# Reading the Active-Site Loop of a Fungal Sulfurtransferase

The most distinctive residue here is a cysteine, held in a short loop beside a lysine and an arginine. In this enzyme family, the cysteine carries sulfur during catalysis. Around the loop lie helices with both greasy and polar faces, so a binder meets charge, exposed backbone and hydrophobic surface close together.

The target is a sulfurtransferase from Pezizomycotina, a group of fungi. The binder is a 71-residue miniprotein that meets it with two helices, called helix 1 and helix 2 below. The structures and the binding effects alike were calculated by computer; none was measured.

Target sequence: MAALRRSLLLLSAPRANPQPVVRRFIAGLRFNSNGNGGLKRYSFEDIKALSSNPSPTRYLIDVREPHEFTAGYIPGAINLPIASSPDALLLPEEEFEERYGISKPDKAKSEVVFYCKAGIRSHSAAELARQAGYEKVAEYPGSWNEWVERSKQ

Starting binder: LRRLRRRIRREAERIIEKMLEILRNLINGSPDPEARRRMIRQLKRFFKKFDKFDNDFEDRDDDDDDDDEDQ

Predicted complex (target, then binder):
Amino acid sequence: MAALRRSLLLLSAPRANPQPVVRRFIAGLRFNSNGNGGLKRYSFEDIKALSSNPSPTRYLIDVREPHEFTAGYIPGAINLPIASSPDALLLPEEEFEERYGISKPDKAKSEVVFYCKAGIRSHSAAELARQAGYEKVAEYPGSWNEWVERSKQ
Amino acid sequence: LRRLRRRIRREAERIIEKMLEILRNLINGSPDPEARRRMIRQLKRFFKKFDKFDNDFEDRDDDDDDDDEDQ
């Protein structure tokens, strides 16, 4: 039983970057966070299922800039541009709704799933959401680049 | 190309650490209005750098070698 938990910890650290690819790069960034237990990560298949089966308590959040979003996005996603509004999830509920035209995700009941182009911006957005009090935070590290690549096939 | 990619990786790691520190300060600190605006501008600049890193990591470097721009 204890050996299985140590195997899960090993997924997070050693041999993370023998080569600098984007997916290994995102894994390496975890070295400076609070450890393995914080952020749930979704695969392409997970996101495809999420996109096809919407839920009122699950938010797929594209943190790319508006021009990136209008050029194409994962179906069902909303756009919260982190670079233009890095404080969006810190806004009071009324101000958030006025600015974005949707209800602010509930910190306890909603799951917020972040993606961007290559996973770097969305990792920061996920950490911000956790610090802002969101209890169910996830990211899609493959992000738009993987979505486009896998959807062509 | 490998030395350039290693430098970009190390640079991106340093930037991510700085961004996380700024985010913690925005949430847990009480920066005055000018300091808050400065922190937000710094976050905005960092995210612009990540767009450039995305292009370099994907090995789709069309900014320097774009021969089809005039098509």
């Amino acid at each position: 039983m204890a050996a299985l938990r140590r195997s899960l910890l090993l997924l997070s650290a050693p041999r993370a970057n023998p080569q600098p690819v984007v997916r290994r790069f995102i894994a390496g960034l975890r070295f400076n966070s609070n450890g393995n237990g914080g952020l749930k990560r979704y695969s392409f298949e997970d996101i495809k299922a999420l996109s096809s089966n919407p839920s009122p308590t699950r938010y797929l959040i594209d943190v790319r800039e508006p021009h990136e979003f209008t050029a194409g996005y994962i179906p069902g996603a909303i756009n919260l541009p982190i670079a233009s509004s890095p404080d969006a999830l810190l806004l009071p509920e009324e101000e958030f709704e006025e600015r974005y035209g949707i209800s602010k995700p509930d910190k306890a009941k909603s799951e917020v799933v972040f993606y961007c182009k290559a996973g770097i911006r969305s990792h920061s957005a996920a950490e911000l959401a956790r610090q802002a009090g969101y209890e169910k935070v996830a990211e899609y590290p493959g992000s738009w680049n993987e979505w486009v690549e896998r959807s062509k096939q | 190309l490998r030395r350039l990619r290693r430098r970009i990786r190390r640079e991106a790691e340093r930037i991510i650490e700085k961004m996380l520190e700024i985010l913690r300060n925005l949430i847990n600190g009480s920066p005055d209005p000018e300091a808050r605006r400065r922190m937000i501008r710094q976050l905005k600049r960092f995210f612009k750098k990540f767009d450039k890193f995305d292009n370099d990591f994907e090995d789709r470097d069309d900014d320097d070698d774009d021969d089809d721009e005039d098509q």

The starting binder was the first baseline. Each design was compared with the baseline of its moment, and replaced it only if predicted to be better.

## Helix 1's edge and the Lys117 loop

The first design put isoleucine in place of Glu13 on helix 1 and glutamate in place of Phe57 on helix 2. It is predicted to leave binding about unchanged, so the baseline stayed. Glu13 had only brushed the target's Leu29, and Ile13 lost even that. Residue 57 had no steady target contact before or after. Probably little was at stake at either position.

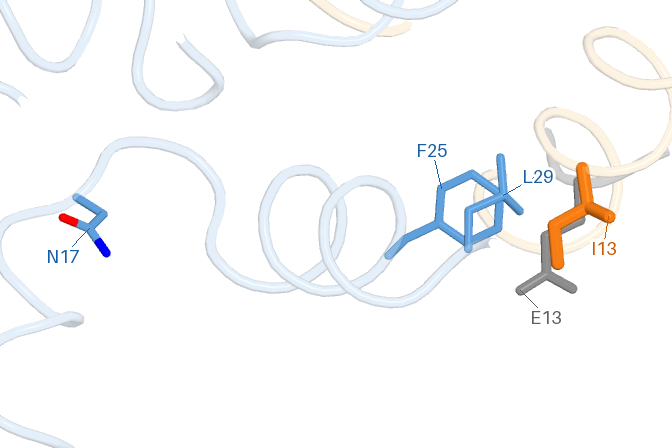
Isoleucine (orange) in place of the binder's Glu13 (gray), near the target's Asn17, Phe25 and Leu29 (blue). Throughout, dashed lines are the polar contacts of just the one model drawn; some don't hold up in repeat predictions, and the text doesn't count them.

The next design combined tryptophan in place of Glu13, isoleucine in place of Lys44 and lysine in place of Asn55. It is predicted to impair binding, and was dropped. In the baseline, Lys44 on helix 2 rested against the target's Ala83, while Asn55 hydrogen-bonded to the target's Lys117. The model gave no dependable placement for the new side chains. Lys55 may have hurt by bringing positive charge towards Lys117, though the three mutations were not separated.

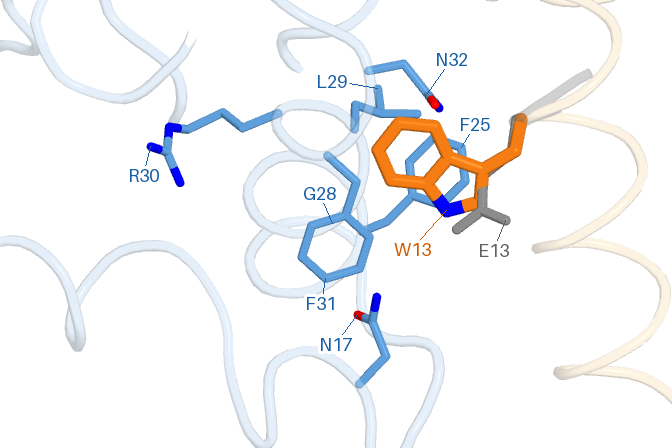
Tryptophan in place of the binder's Glu13, laid onto the earlier pose near the target's Phe25, Leu29, Arg30 and Phe31.

Another design carried valine in place of Ile16, methionine in place of Lys44 and leucine in place of Asp54. It is predicted to bind more weakly, leaving the baseline as it was. Ile16 had packed on the target's Leu29 from helix 1, and Asp54 had lain against Lys117 and Ala118 from helix 2. The new contacts could not be read reliably. Leucine removes a negative charge beside a target lysine, a plausible part of the loss.

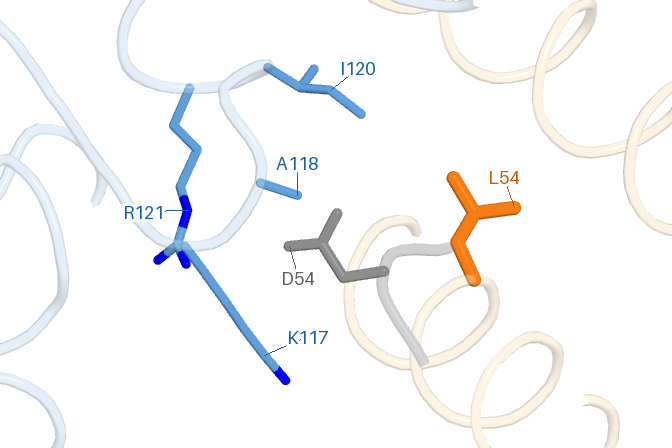
Leucine in place of the binder's Asp54, laid onto the earlier pose beside the target's Lys117, Ala118, Ile120 and Arg121.

## Arg121 and the surfaces around it

Here isoleucine took the place of Arg9, alanine that of Met19 and histidine that of Asp51. The design is predicted to bind about as tightly as the baseline, which was kept. Asp51, on helix 2, had formed a salt bridge with the target's Arg121 but sat near the like-charged Glu68. His51 hydrogen-bonded to both. On helix 1, Ile9 gained packing on Phe25, while Ala19 lost a light touch on Ser124. The exchange of contacts may simply have balanced out.

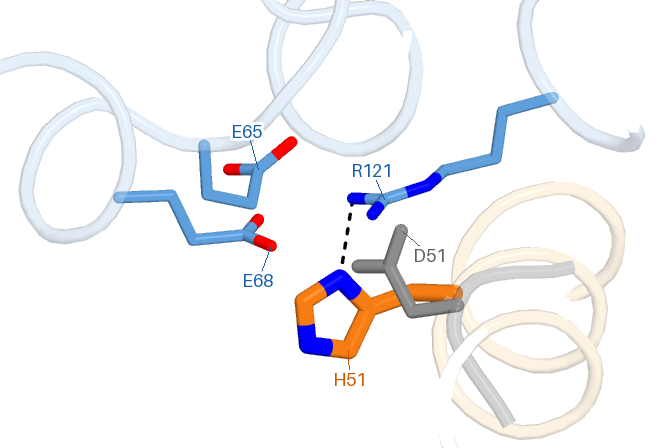
Histidine in place of the binder's Asp51, near the target's Glu65, Glu68 and Arg121.

Tyrosine in place of Ile27, leucine in place of Lys44 and leucine in place of Asp54 came next. Together they are predicted to destabilize the complex, and none was carried forward. Ile27 had packed from helix 1 on the target's Leu90, Leu128 and Gln131. No trustworthy pose showed where Tyr27 would go. Its greater bulk may have crowded that patch, but the changes at 44 and 54 could equally be responsible.

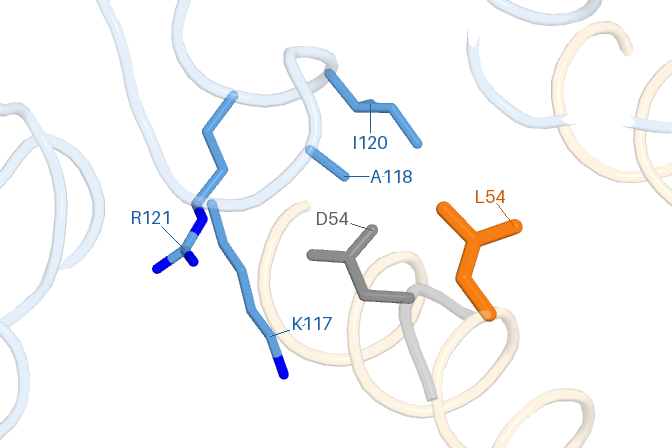
Leucine in place of the binder's Asp54, laid onto the earlier pose beside the target's Lys117, Ala118, Ile120 and Arg121.

The following design had isoleucine in place of Arg5 and valine in place of Phe50. Binding is predicted to be essentially unchanged, and the baseline stood. Residue 5 never had a steady target contact. Val50, on helix 2, kept Phe50's packing on Ile120 and added Arg121. The binder also shifted, letting the side chain of Asp54 hydrogen-bond to the backbone of Lys117 and Gly119. A smaller hydrophobic side chain seems adequate at position 50.

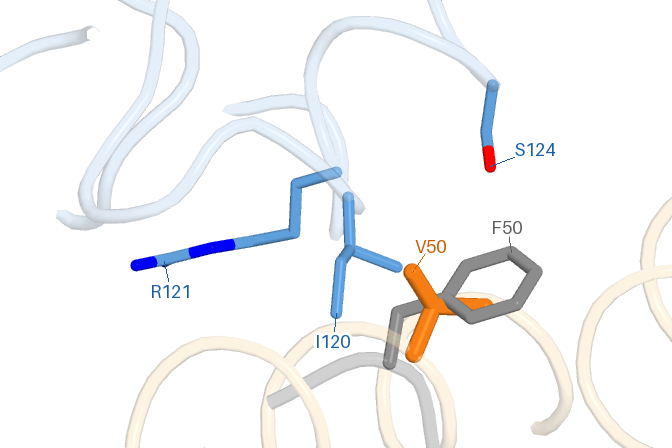
Valine in place of the binder's Phe50, near the target's Ile120, Arg121 and Ser124.

## The Ile82–Pro86 loop and its neighbors

Three hydrophobic mutations were then combined: isoleucine in place of Ala12, isoleucine in place of Phe47 and leucine in place of Phe57. The design is predicted to match the baseline, which did not change. Ile47 kept packing on the target's Ile82, Ala83 and Arg121, exchanging Ser124 for Pro86. Ile12 moved from Phe25 to Ile120, and Leu57 made a faint contact with Val22. Asn55 lost its hydrogen bond to Lys117, while Leu23 and Leu26 gained packing on Leu90. These gains and losses may have offset one another.

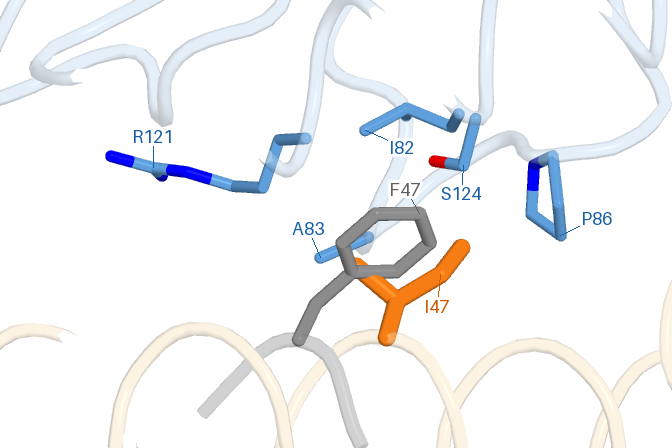
Isoleucine in place of the binder's Phe47, near the target's Ile82, Ala83, Pro86, Arg121 and Ser124.

Isoleucine in place of Leu23, tyrosine in place of Leu43 and glutamate in place of Asp54 made up the next design. It is predicted to impair binding and was set aside. Leu23 had packed on Ser124 and Leu128 of the target, and Leu43 on Pro86. The model could not place the replacements with confidence. Glu54 keeps the negative charge but is longer, which may suit this spot less well; the other two mutations remain possible causes.

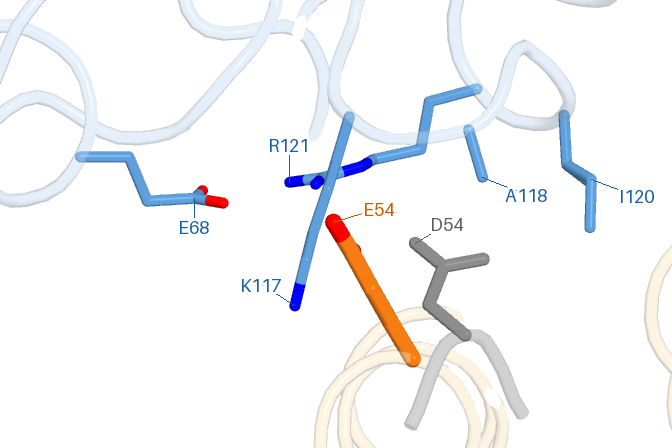
Glutamate in place of the binder's Asp54, laid onto the earlier pose near the target's Glu68, Lys117, Ala118, Ile120 and Arg121.

With asparagine in place of Glu13 and valine in place of Lys44, the complex is predicted to be about as stable as before. The baseline remained. The side chain of Asn13 hydrogen-bonded to the backbone of the target's Gly28 and Arg30 and packed on Leu29. Val44 moved from Ala83 to Pro86. The contacts do not explain why these additions brought no predicted benefit.

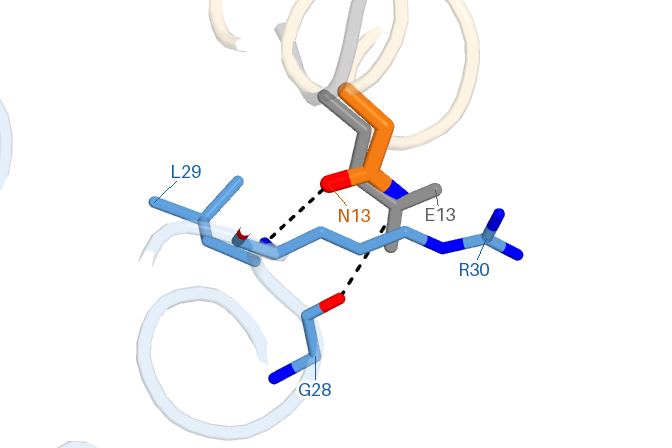
Asparagine in place of the binder's Glu13, near the target's Gly28, Leu29 and Arg30.

## The Leu90, Leu128 and Gln131 patch

Phenylalanine in place of Arg9 and valine in place of Ile27 are together predicted to cause no clear change in binding, so neither was kept. Phe9 found no steady partner. Val27 only grazed the target's Leu90 and Gln131 and lost Leu128, as expected of a smaller side chain. In the shifted pose, Glu58 gained a salt bridge with Lys117, which may have compensated.

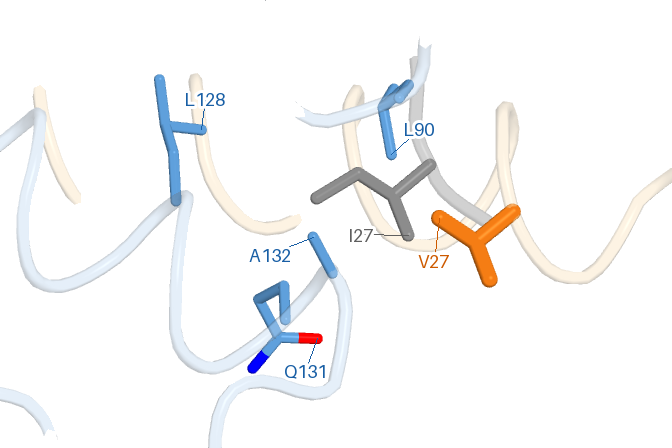
Valine in place of the binder's Ile27, near the target's Leu90, Leu128, Gln131 and Ala132.

Aspartate in place of Glu13 and histidine in place of Leu23 formed the next pair. This design is predicted to bind far more tightly and became the baseline. His23 packed on the target's Leu90, Leu128, Gln131 and Ala132 and hydrogen-bonded to Gln131. The backbones of Leu20 and Arg24 also hydrogen-bonded to Gln131, while Asp13 barely met Phe31. Histidine can combine packing with a side-chain hydrogen bond, which leucine cannot; that is a likely contribution, although the pair was not split.

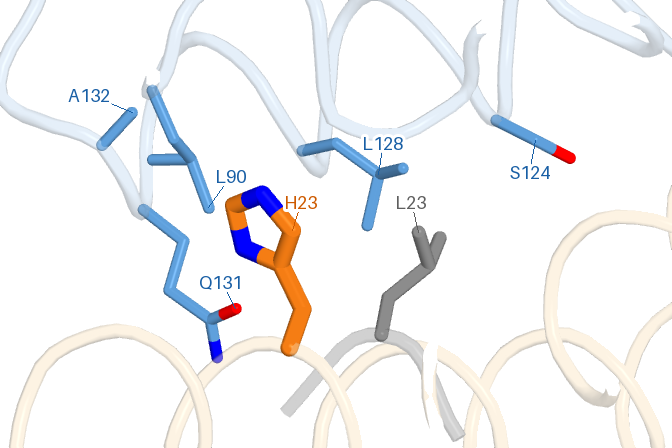
Histidine in place of the binder's Leu23, near the target's Leu90, Ser124, Leu128, Gln131 and Ala132.

## Helix 2 across the active-site loop

On that new baseline, alanine replaced Arg7, threonine replaced Asp51 and serine replaced Glu58. The combination is predicted to improve binding and was carried forward. Thr51 still packed on Arg121 but gave up the salt bridge and the nearby like charge of Glu68. Ser58 lost Glu58's salt bridge with Lys117 and hydrogen bond to Asn145. Residue 7 touched nothing steadily. Asp54's side chain gained hydrogen bonds to the backbone of Ala118 and Ile120, which may have outweighed the losses.

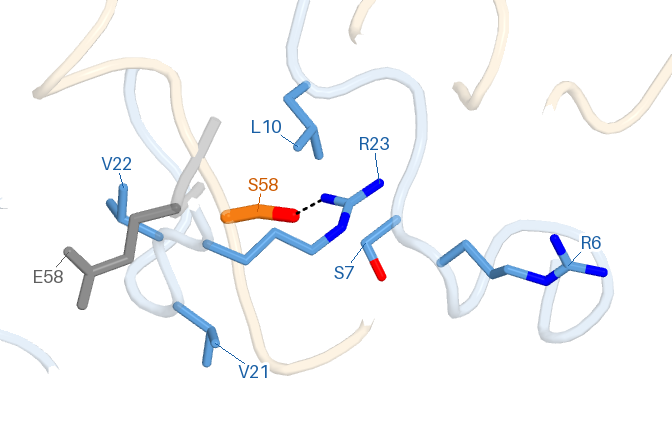
Serine in place of the binder's Glu58, with the target's Arg6, Ser7, Leu10, Val21, Val22 and Arg23 drawn.

Methionine in place of Leu1, serine in place of Arg9 and valine in place of Ile40 followed. The design is predicted to bind neither better nor worse to any clear degree, and the baseline held. Val40 preserved the packing on the target's Pro86 and Asp87, consistent with its similar hydrophobic character. Ser9 exchanged packing on Leu29 for a slight touch on the target's Arg24. Elsewhere, Ser58 gained a hydrogen bond to Lys117 and Phe57 lost Ala118.

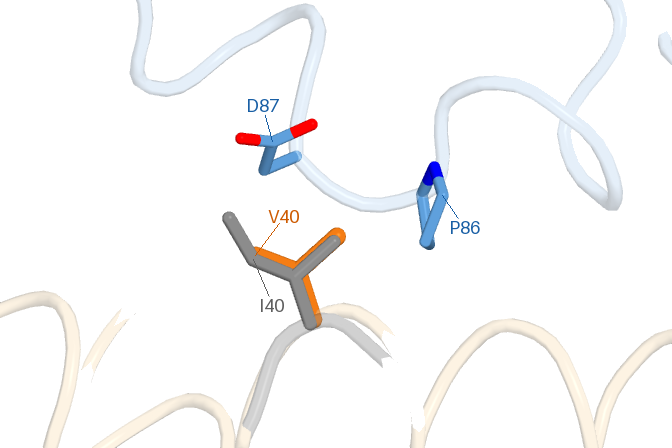
Valine in place of the binder's Ile40, near the target's Pro86 and Asp87.

Next came threonine in place of Ile16, valine in place of Phe50 and methionine in place of Phe57. Together they are predicted to stabilize the complex, and all three entered the baseline. Thr16 hydrogen-bonded to the target's Ser124 and packed on Ser124 and Glu127, where Ile16 had made only light contacts. Val50 kept Ile120 and Arg121 but lost Ser124; Met57 kept Ala118 and added Ile120. Threonine's polar group may have helped, though its effect was not isolated.

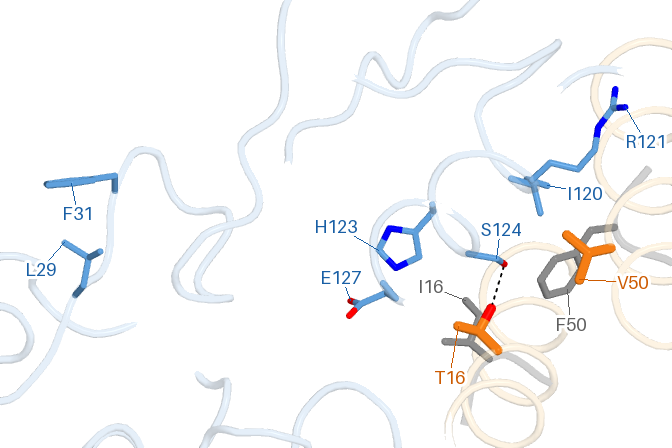
Threonine in place of the binder's Ile16 and valine in place of Phe50, near the target's Ile120, Arg121, Ser124 and Glu127.

## Both helices, from Asp87 to Gln131

Threonine in place of His23, arginine in place of Ile40 and valine in place of Phe53 were tried together. This design is predicted to bind far more weakly, so the baseline was retained. Thr23 kept Leu90 and Gln131 but lost Leu128, Ala132 and the hydrogen bond. Arg40 formed a salt bridge with Asp87, yet came near the target's like-charged Arg99. Val53 still packed on Ile120. The lost contacts at position 23 may explain part of the drop.

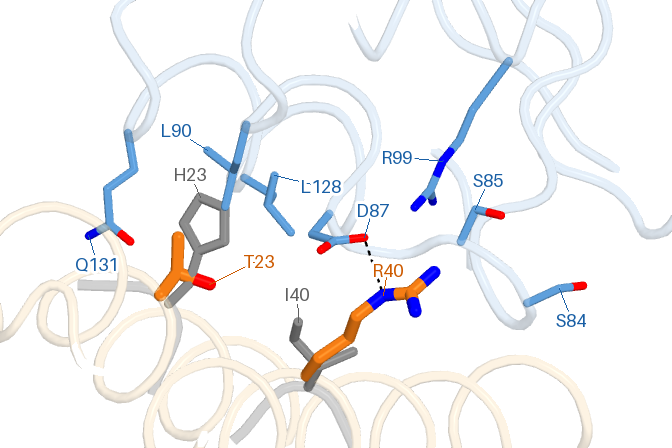
Threonine in place of the binder's His23 and arginine in place of Ile40, near the target's Asp87, Leu90, Arg99, Leu128 and Gln131.

A further design placed glycine at Leu1, threonine at Arg9 and leucine at Phe47. It is predicted to bind about equally well, and the baseline was unchanged. Leu47 held on to the target's Ile82, Ala83 and Pro86 but lost Ser124 and Leu128. Thr9 kept the same faint contact with Ile120, and residue 1 remained free of steady contacts. Leucine's hydrophobic character probably preserved enough of the packing.

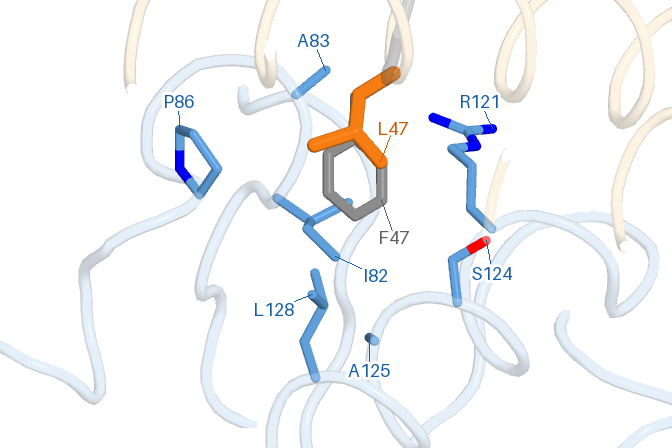
Leucine in place of the binder's Phe47, near the target's Ile82, Ala83, Pro86, Ser124 and Leu128.

## The best design and what this target wants

The best design was therefore the baseline with Ala7, Asp13, Thr16, His23, Val50, Thr51, Met57 and Ser58. It is predicted to bind far more tightly than the starting binder.

Best binder: LRRLRRAIRREADRITEKMLEIHRNLINGSPDPEARRRMIRQLKRFFKKVTKFDNDMSDRDDDDDDDDEDQ

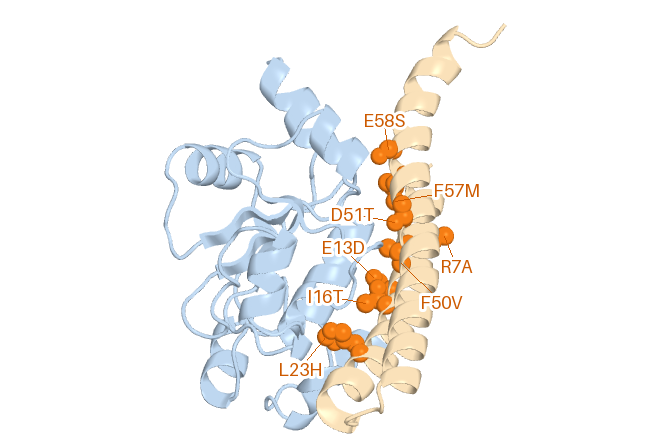
The whole complex, with the target in pale blue, the binder in pale orange and the side chains that differ from the start as orange spheres.

On helix 1, the predictions favor histidine at position 23, where it can pack on Leu90 and Leu128 and hydrogen-bond to Gln131. It arrived with a large predicted gain and left with a large predicted loss, though other mutations came along both times. Threonine at 16 suits the polar Ser124 in the model, again with companions. Position 27 favors a modest hydrophobic side chain; tyrosine appeared only in a weaker combination.

On helix 2, keep Asp54. Its side chain reaches the backbone of the active-site loop and forms a salt bridge with Arg121. Every design with leucine or glutamate there was predicted to be worse, but never as a single mutation. Around it, valine at 50 and methionine at 57 offer compact or flexible hydrophobic contact with Ile120. Position 47 needs a hydrophobic side chain for Ile82, Ala83 and Pro86, and tolerated phenylalanine, isoleucine or leucine. Position 40 accepted isoleucine or valine.

Be wary of adding positive charge near Lys117 or Arg99, and of assuming that one new salt bridge will rescue a design. Lys44 is less clear: three hydrophobic replacements appeared in weaker combinations, but valine was tolerated. Positions 1, 5 and 9 offered little predicted return, so design effort is better spent on the loop and the Gln131 patch.